Designing a minibinder against a Burkholderiales GAF domain protein

The target was a GAF domain-containing protein from Burkholderiales, and the sequence used may represent one domain of it.

Target sequence: MNTQKLDQLRAILRESGIDEGLKFLNELTDHRYTAVYRLHDSVLKNLALYDKAGEVKPEYLAEVPLDVSFCQFVLRDGKFLTSDSARDERLDGHPYKGVMMAYHGVPVSDQRGQLVGTLCHFDLVERNLSDDNYQLLQQAGVVLRDFLATD

Starting binder, 93 residues: MERLRRLMRRIFRIIRKNKERVKFIPFRHLVDFIDGKYTRGSLGYEINARLLRNALKNPRLYFERIAEELPPEDREEFERLLDEYEREYERLQ

Co-folded model of the target and the binder:
Amino acid sequence: MNTQKLDQLRAILRESGIDEGLKFLNELTDHRYTAVYRLHDSVLKNLALYDKAGEVKPEYLAEVPLDVSFCQFVLRDGKFLTSDSARDERLDGHPYKGVMMAYHGVPVSDQRGQLVGTLCHFDLVERNLSDDNYQLLQQAGVVLRDFLATD
Amino acid sequence: MERLRRLMRRIFRIIRKNKERVKFIPFRHLVDFIDGKYTRGSLGYEINARLLRNALKNPRLYFERIAEELPPEDREEFERLLDEYEREYERLQ
Repeated sequence: MNTQKLDQLRAILRESGIDEGLKFLNELTDHRYTAVYRLHDSVLKNLALYDKAGEVKPEYLAEVPLDVSFCQFVLRDGKFLTSDSARDERLDGHPYKGVMMAYHGVPVSDQRGQLVGTLCHFDLVERNLSDDNYQLLQQAGVVLRDFLATD
Repeated sequence: MERLRRLMRRIFRIIRKNKERVKFIPFRHLVDFIDGKYTRGSLGYEINARLLRNALKNPRLYFERIAEELPPEDREEFERLLDEYEREYERLQ
């Protein structure tokens, strides 16, 4: 099942680019957003963002400091999954608790296995991610290493 | 409640004064929100409204990070206002 979807993702990335790849991943979920961020000097810079509603990418999503992002936990722990941040006690004291409600994030590594960024689904409302779609997202994070620009 | 509003207006005056000095990116977006630059109903409006709600409940949690980037006189007044806000907020609970 996921092998076929990963092959489809690889083909889309090769022929149509990262934005269409994120659309493919996003459309398997109810989450409004799917995005790739690259870590550079303690700031996460957006490489691509798909918005299910089709709005122009907001400026505030272009760059996020690592230490106030949920992505910091992805890079520290190898994932961060929350369906409703307002009820997630791990986020007690976090300024973004209840701001980004759903966040399901995995690491993106380079060819050497170094953690260089994150791939995530997120939303302003509660969303669940199935185990199968979590595994797909995780595997997509590995696939993306071959399609991300270096530097 | 009126006192909390006056304290927060004084805090935001310092914040707005220092918008270009502070490098913390979400800080600038929040200043733009306070200045009315986001369209009501937009995603940016909703995110910043929620973030502001969190900041009003615990200003130190959000603003402590930026205090180190403020000039000394502004930092001293900013921290004093945060202390006073916290005391007043707790009194009203």

The site on the target included a hydrophobic patch of Y60, L61, V99, M100 and L124, bordered by polar R32, Y33 and E55. The loop around P95 offered backbone hydrogen-bonding groups, while P65 and V68 supplied further nonpolar surface. All structures and binding effects described here came from computation rather than measurement. Each step changed the parent, meaning the best design up to that point.

1. L43T, in binder helix 3, gave an expected stronger binder and became the parent. Leucine had rested against target Y33, Y60 and L124. Threonine kept the Y60 contact and formed hydrogen bonds with target R32, Y33 and E55, suggesting that a small hydroxyl-bearing residue suited this polar border.

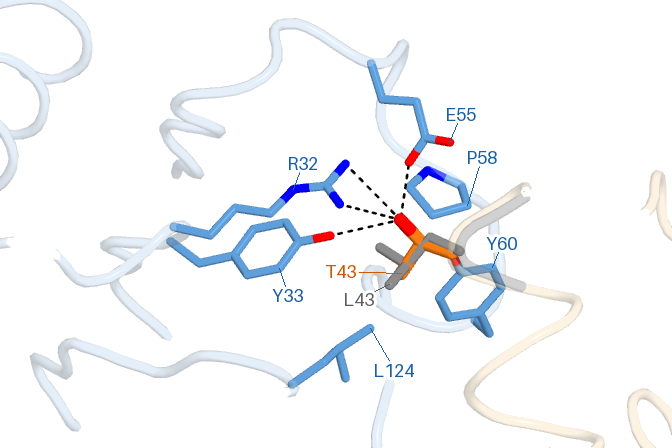
L43T near target R32, Y33, E55 and Y60, with the old side chain gray, the new one orange and target residues blue. Each close-up shows one of several predicted models, with close polar atoms joined by dashes; a bond that most other predictions lack is treated as absent in the text.

2. E2S, I47M and Y62I together were expected to make a stronger binder, and all were carried forward. In helix 3, isoleucine 47 had touched target Y60 and L124; methionine also reached L61, V99 and M100. Position 62 in helix 4 lost a hydrogen bond to the target P95 backbone but stayed against that residue, which binder L51 now touched too. Position 2 made no lasting contact. Fuller packing by flexible methionine was a plausible cause, though it was not isolated.

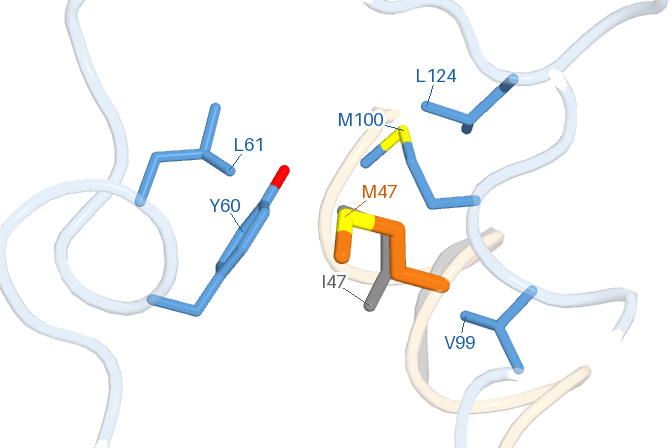
I47M among target Y60, L61, V99, M100 and L124.

3. With Y38A, E46F and N54D, a far weaker binder was expected, and the parent stayed. Loop residue Y38 had grazed target Y60, while in helix 3, E46 had touched target L124 and N54 had hydrogen-bonded to the backbone of P95 and K97. The variant could not be placed reliably. Aspartate lacks asparagine's hydrogen-bond donor, which may have contributed.

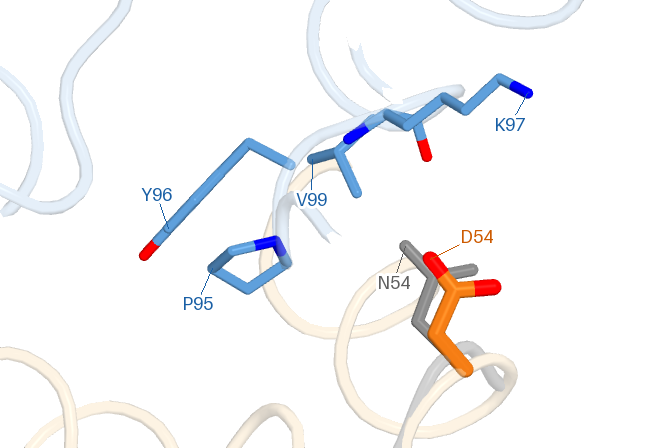
N54D laid onto the parent's pose, near target P95, Y96, K97 and V99.

4. P26T, R65Y and E69D yielded an expected weaker binder and were dropped. Position 26 in helix 2 traded packing against target P65 for a hydrogen bond to the E63 backbone, and binder F24 lost target V68. In helix 4, Y65 kept the V68 contact and added a hydrogen bond to target D67; position 69 made no steady contact. The new bonds apparently did not repay the lost packing.

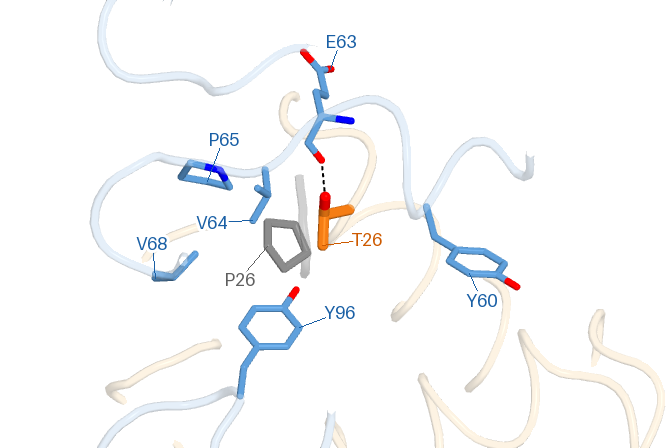
P26T near target E63, P65 and V68.

5. The combination of M47E, R50M and R65Q was expected to be a far weaker binder and was discarded. No reliable complex emerged. The changes put a charge where M47 had met the hydrophobic patch, removed the group through which R50 in helix 3 bonded to the target V99 and L124 backbone, and shortened a side chain touching target V68. Any of these could have mattered.

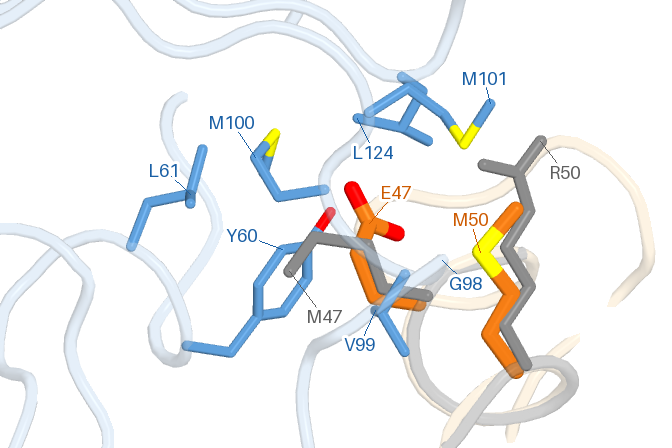
M47E and R50M laid onto the parent's pose, near target Y60, V99, M100 and L124.

6. P26T alone also gave an expected weaker binder and was not kept. This time threonine touched and hydrogen-bonded to target Y96, again giving up P65. Both threonine variants thus pointed to the value of proline's packing, or perhaps its rigid backbone.

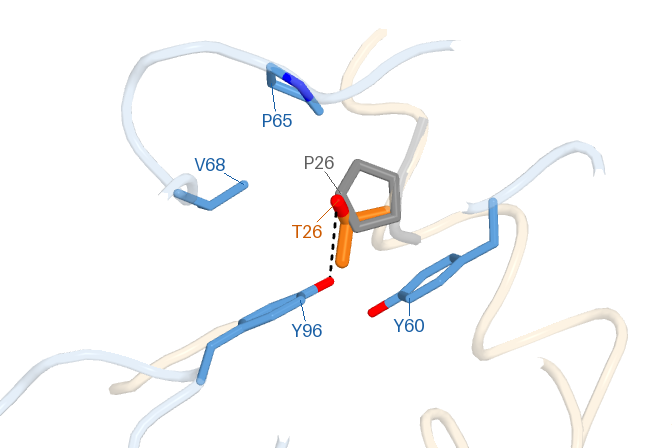
P26T near target P65, V68 and Y96.

7. I25Y left the expected binding about the same, so the parent stood. In helix 2, isoleucine had only brushed target E63. Tyrosine lay against V43, E63 and P65 and hydrogen-bonded to E63, while binder T43 gained contacts with target Y33 and E55. The contacts did not explain the lack of improvement.

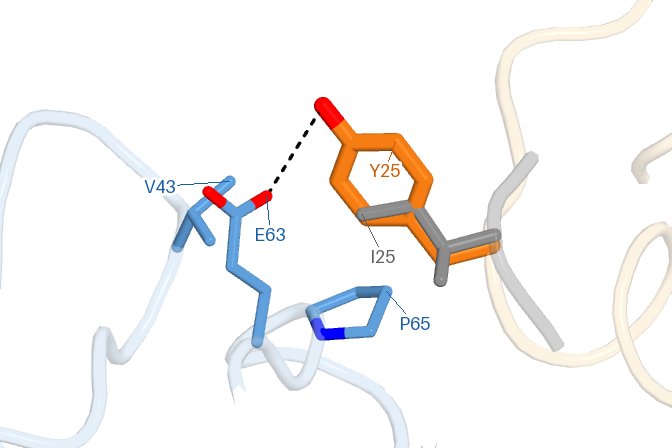
I25Y beside target V43, E63 and P65.

8. E46Y, N54F and R65Q were expected to produce a far weaker binder, and none was retained. The original residues had contacted target L124, the P95 and K97 backbone, and V68, respectively; the variant had no trustworthy placement. Phenylalanine cannot make asparagine's side-chain hydrogen bonds, but as in step 3, position 46 changed too, so the cause remained uncertain.

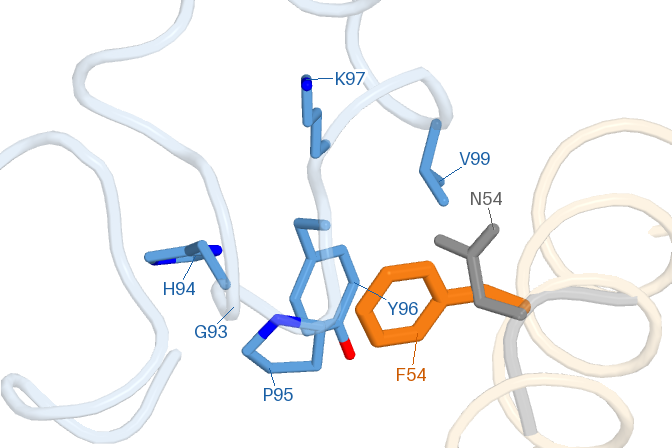
N54F laid onto the parent's pose, near target P95, Y96 and K97.

9. Three loop changes, F24L, Y38F and S42A, gave an expected weaker binder and were set aside. Leucine 24 kept target P65 but lost V68, and positions 38 and 42 lost faint contacts with target Y60 and E55. Binder I25, F27 and H29 gained contacts, but T43 lost its hydrogen bond to target Y33 and E46 left target L124. The losses seemed to outweigh the gains.

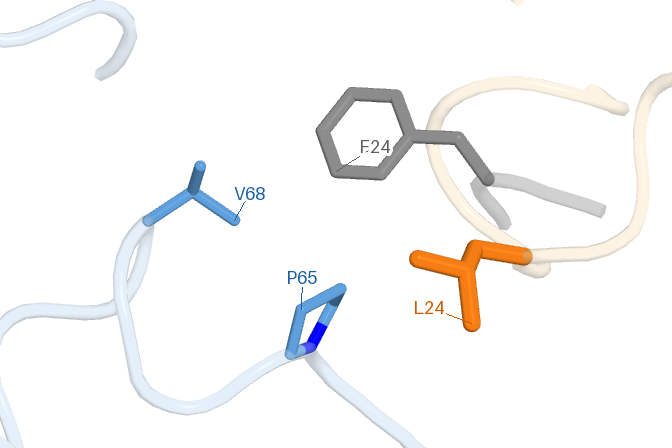
F24L beside target P65 and V68.

10. After M47T, N54G and L61F, the design was expected to be a far weaker binder, and the parent remained. Its binding position was uncertain. Threonine probably could not span the hydrophobic patch as methionine had, and glycine removed the amide facing the target loop and may have loosened helix 3. Phenylalanine added bulk where binder L61, in helix 4, had met target G93 and P95.

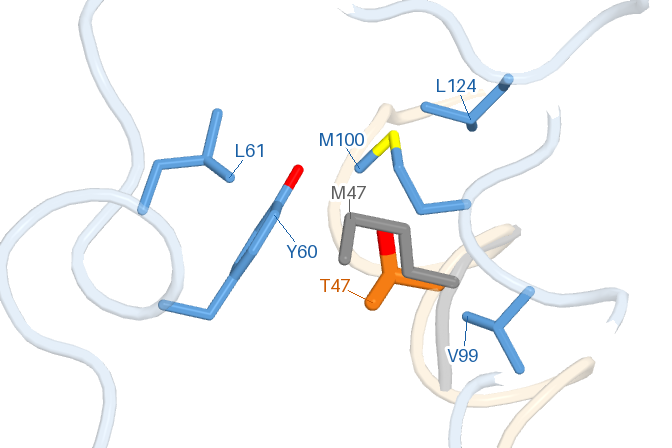
M47T laid onto the parent's pose, among target Y60, L61, V99, M100 and L124.

11. G44Y made an expected weaker binder and was rejected. This helix 3 glycine had formed a backbone hydrogen bond with target Y60. Tyrosine instead leaned on P58 and Y60, while binder T43 lost its bond to target Y33 and I62 lost target P95. The large ring may have prevented a close approach.

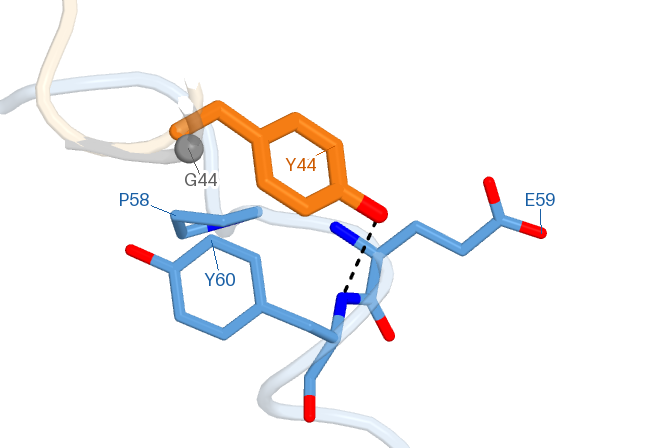
G44Y near target P58, E59 and Y60.

12. With F24Y, a comparable binder was expected, and phenylalanine stayed. Tyrosine kept target P65 but lost V68, while binder I25 gained P65. This loop position appeared to tolerate either aromatic ring.

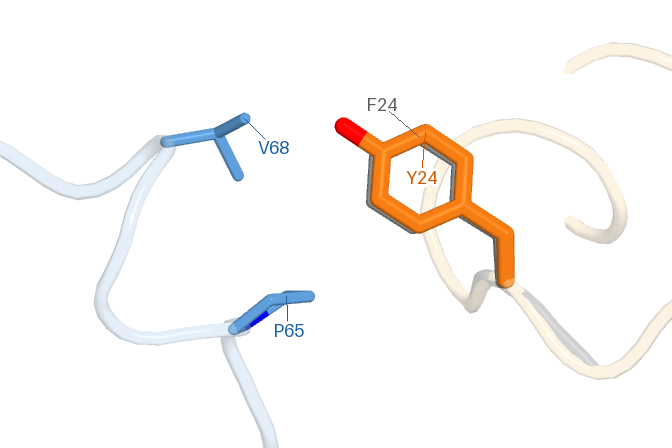
F24Y beside target P65 and V68.

13. The R50K variant was expected to be a weaker binder and was not adopted. Lysine still touched target V99 but lost arginine's hydrogen bonds to the V99 and L124 backbone. Since both residues are positive, the reach and multiple donors of arginine's guanidinium group probably mattered more than charge.

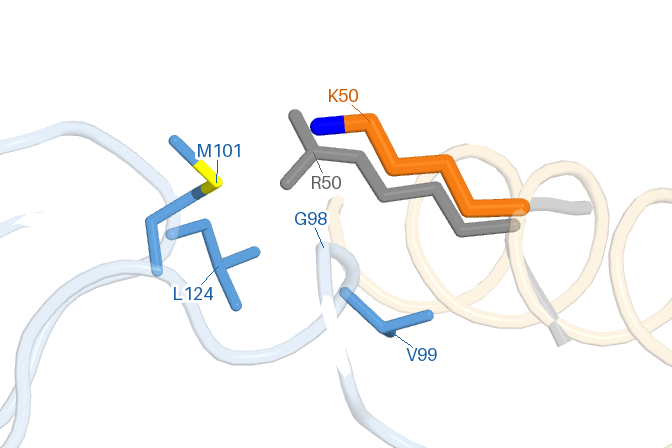
R50K near target G98, V99, M101 and L124.

14. Y38S, M47K and L51F led to an expected far weaker binder and were dropped. No dependable pose was found. Lysine brought charge to the position facing the hydrophobic patch, as glutamate had in step 5. However, enlarging L51, which had met target P95 and Y96, or shrinking Y38 beside target Y60 could also have contributed.

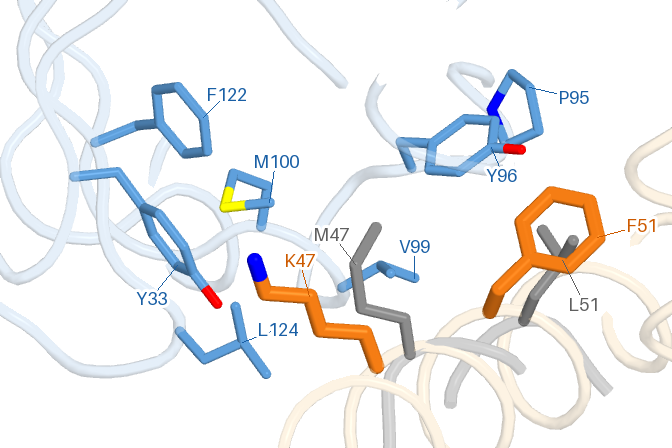
M47K and L51F laid onto the parent's pose, near target P95, Y96, V99, M100 and L124.

15. From F27A, R40E and R65Y came an expected stronger binder, which became the parent. Neither position 27 in helix 2 nor loop position 40 had steady target contacts before or after, and tyrosine 65 met target V68 as arginine had. Binder I25 gained target P65, while H29 lost target E59. These small shifts did not clearly explain the gain, and R65Y had also been part of the unsuccessful step 4.

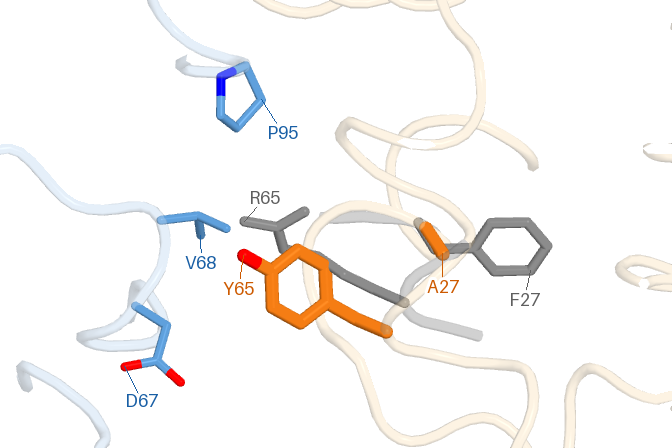
R65Y and F27A with target D67, V68 and P95.

16. M47H alone was expected to give a far weaker binder, so methionine stayed. Histidine kept target Y60, V99 and L124 but missed L61 and M100. Binder T43 also lost its bond to target Y33, and E46 lost target L124. This was the most direct evidence that the patch preferred a long, flexible, nonpolar side chain.

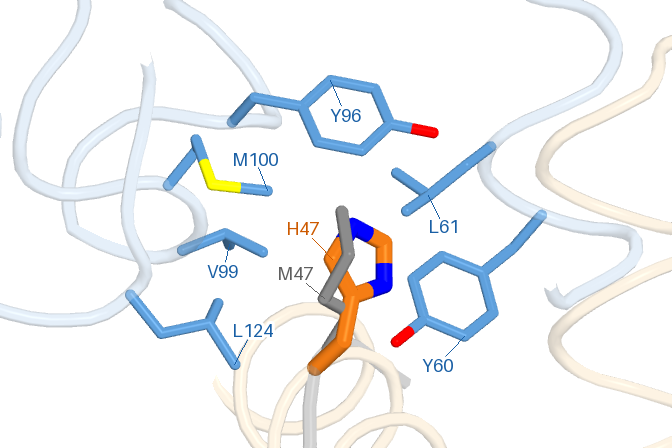
M47H among target Y60, L61, V99, M100 and L124.

17. G44D, N48M and R50I, all in helix 3, gave an expected far weaker binder and were discarded. The complex could not be modelled with confidence. Aspartate added size and charge where glycine had skimmed target Y60, and isoleucine could not reproduce arginine's bonds to the target backbone. Both were plausible causes, while N48 had made no lasting contact.

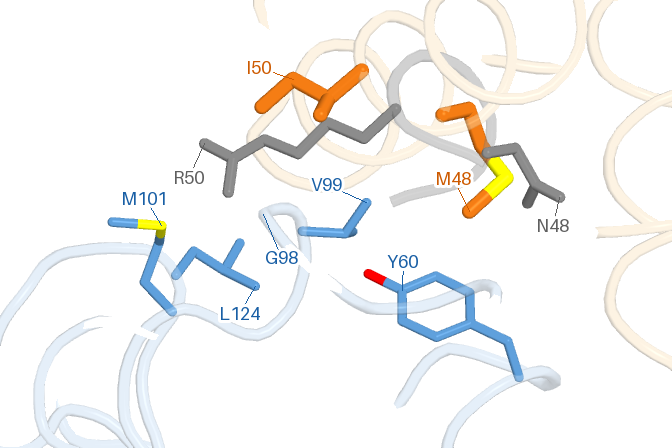
R50I and N48M near target Y60, V99 and L124.

18. For I25P, the expectation was a weaker binder, and the parent was kept. Proline retained target P65 but lost E63. Binder Y38 gained target Y60, but T43 lost its bond to target Y33 and E46 lost L124. Proline's backbone constraint may have shifted helix 2 and the wider interface.

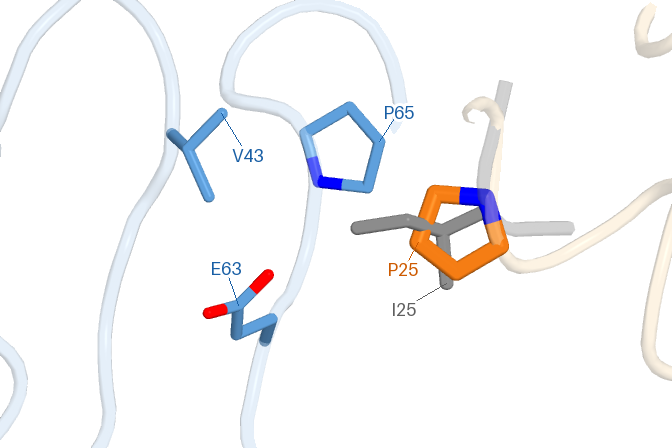
I25P beside target V43, E63 and P65.

The best design came from step 15 and carried E2S, F27A, R40E, L43T, I47M, Y62I and R65Y. It was expected to be a far stronger binder than the start, and its interface was predicted with confidence.

Final sequence: MSRLRRLMRRIFRIIRKNKERVKFIPARHLVDFIDGKYTEGSTGYEMNARLLRNALKNPRLIFEYIAEELPPEDREEFERLLDEYEREYERLQ

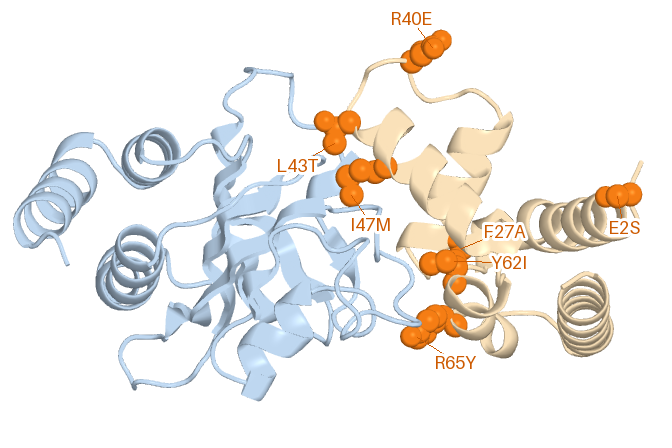
The final complex, with the target pale blue, the binder pale orange and side chains that differ from the start as orange spheres.

The predictions favored an interface built on binder helix 3: flexible, nonpolar M47 across the target's hydrophobic patch, small polar T43 bonding to target Y33 and E55, glycine at 44 beside target Y60, and R50 bonding to the target V99 and L124 backbone. Binder N54 bonded to the target P95 loop, with nonpolar L51, L61 and I62 alongside, although none of these was tested alone. Near target P65 and V68, the predictions favored an aromatic residue at binder position 24, isoleucine or tyrosine at 25, and proline at 26.

They disfavored histidine at 47, lysine at 50, bulk at 44, proline at 25 and threonine at 26. Charged or short residues at 47 and replacements of N54 also fared badly, though only tested in combination. Added contacts alone did not ensure stronger predicted binding, especially when existing packing or hydrogen bonds were lost.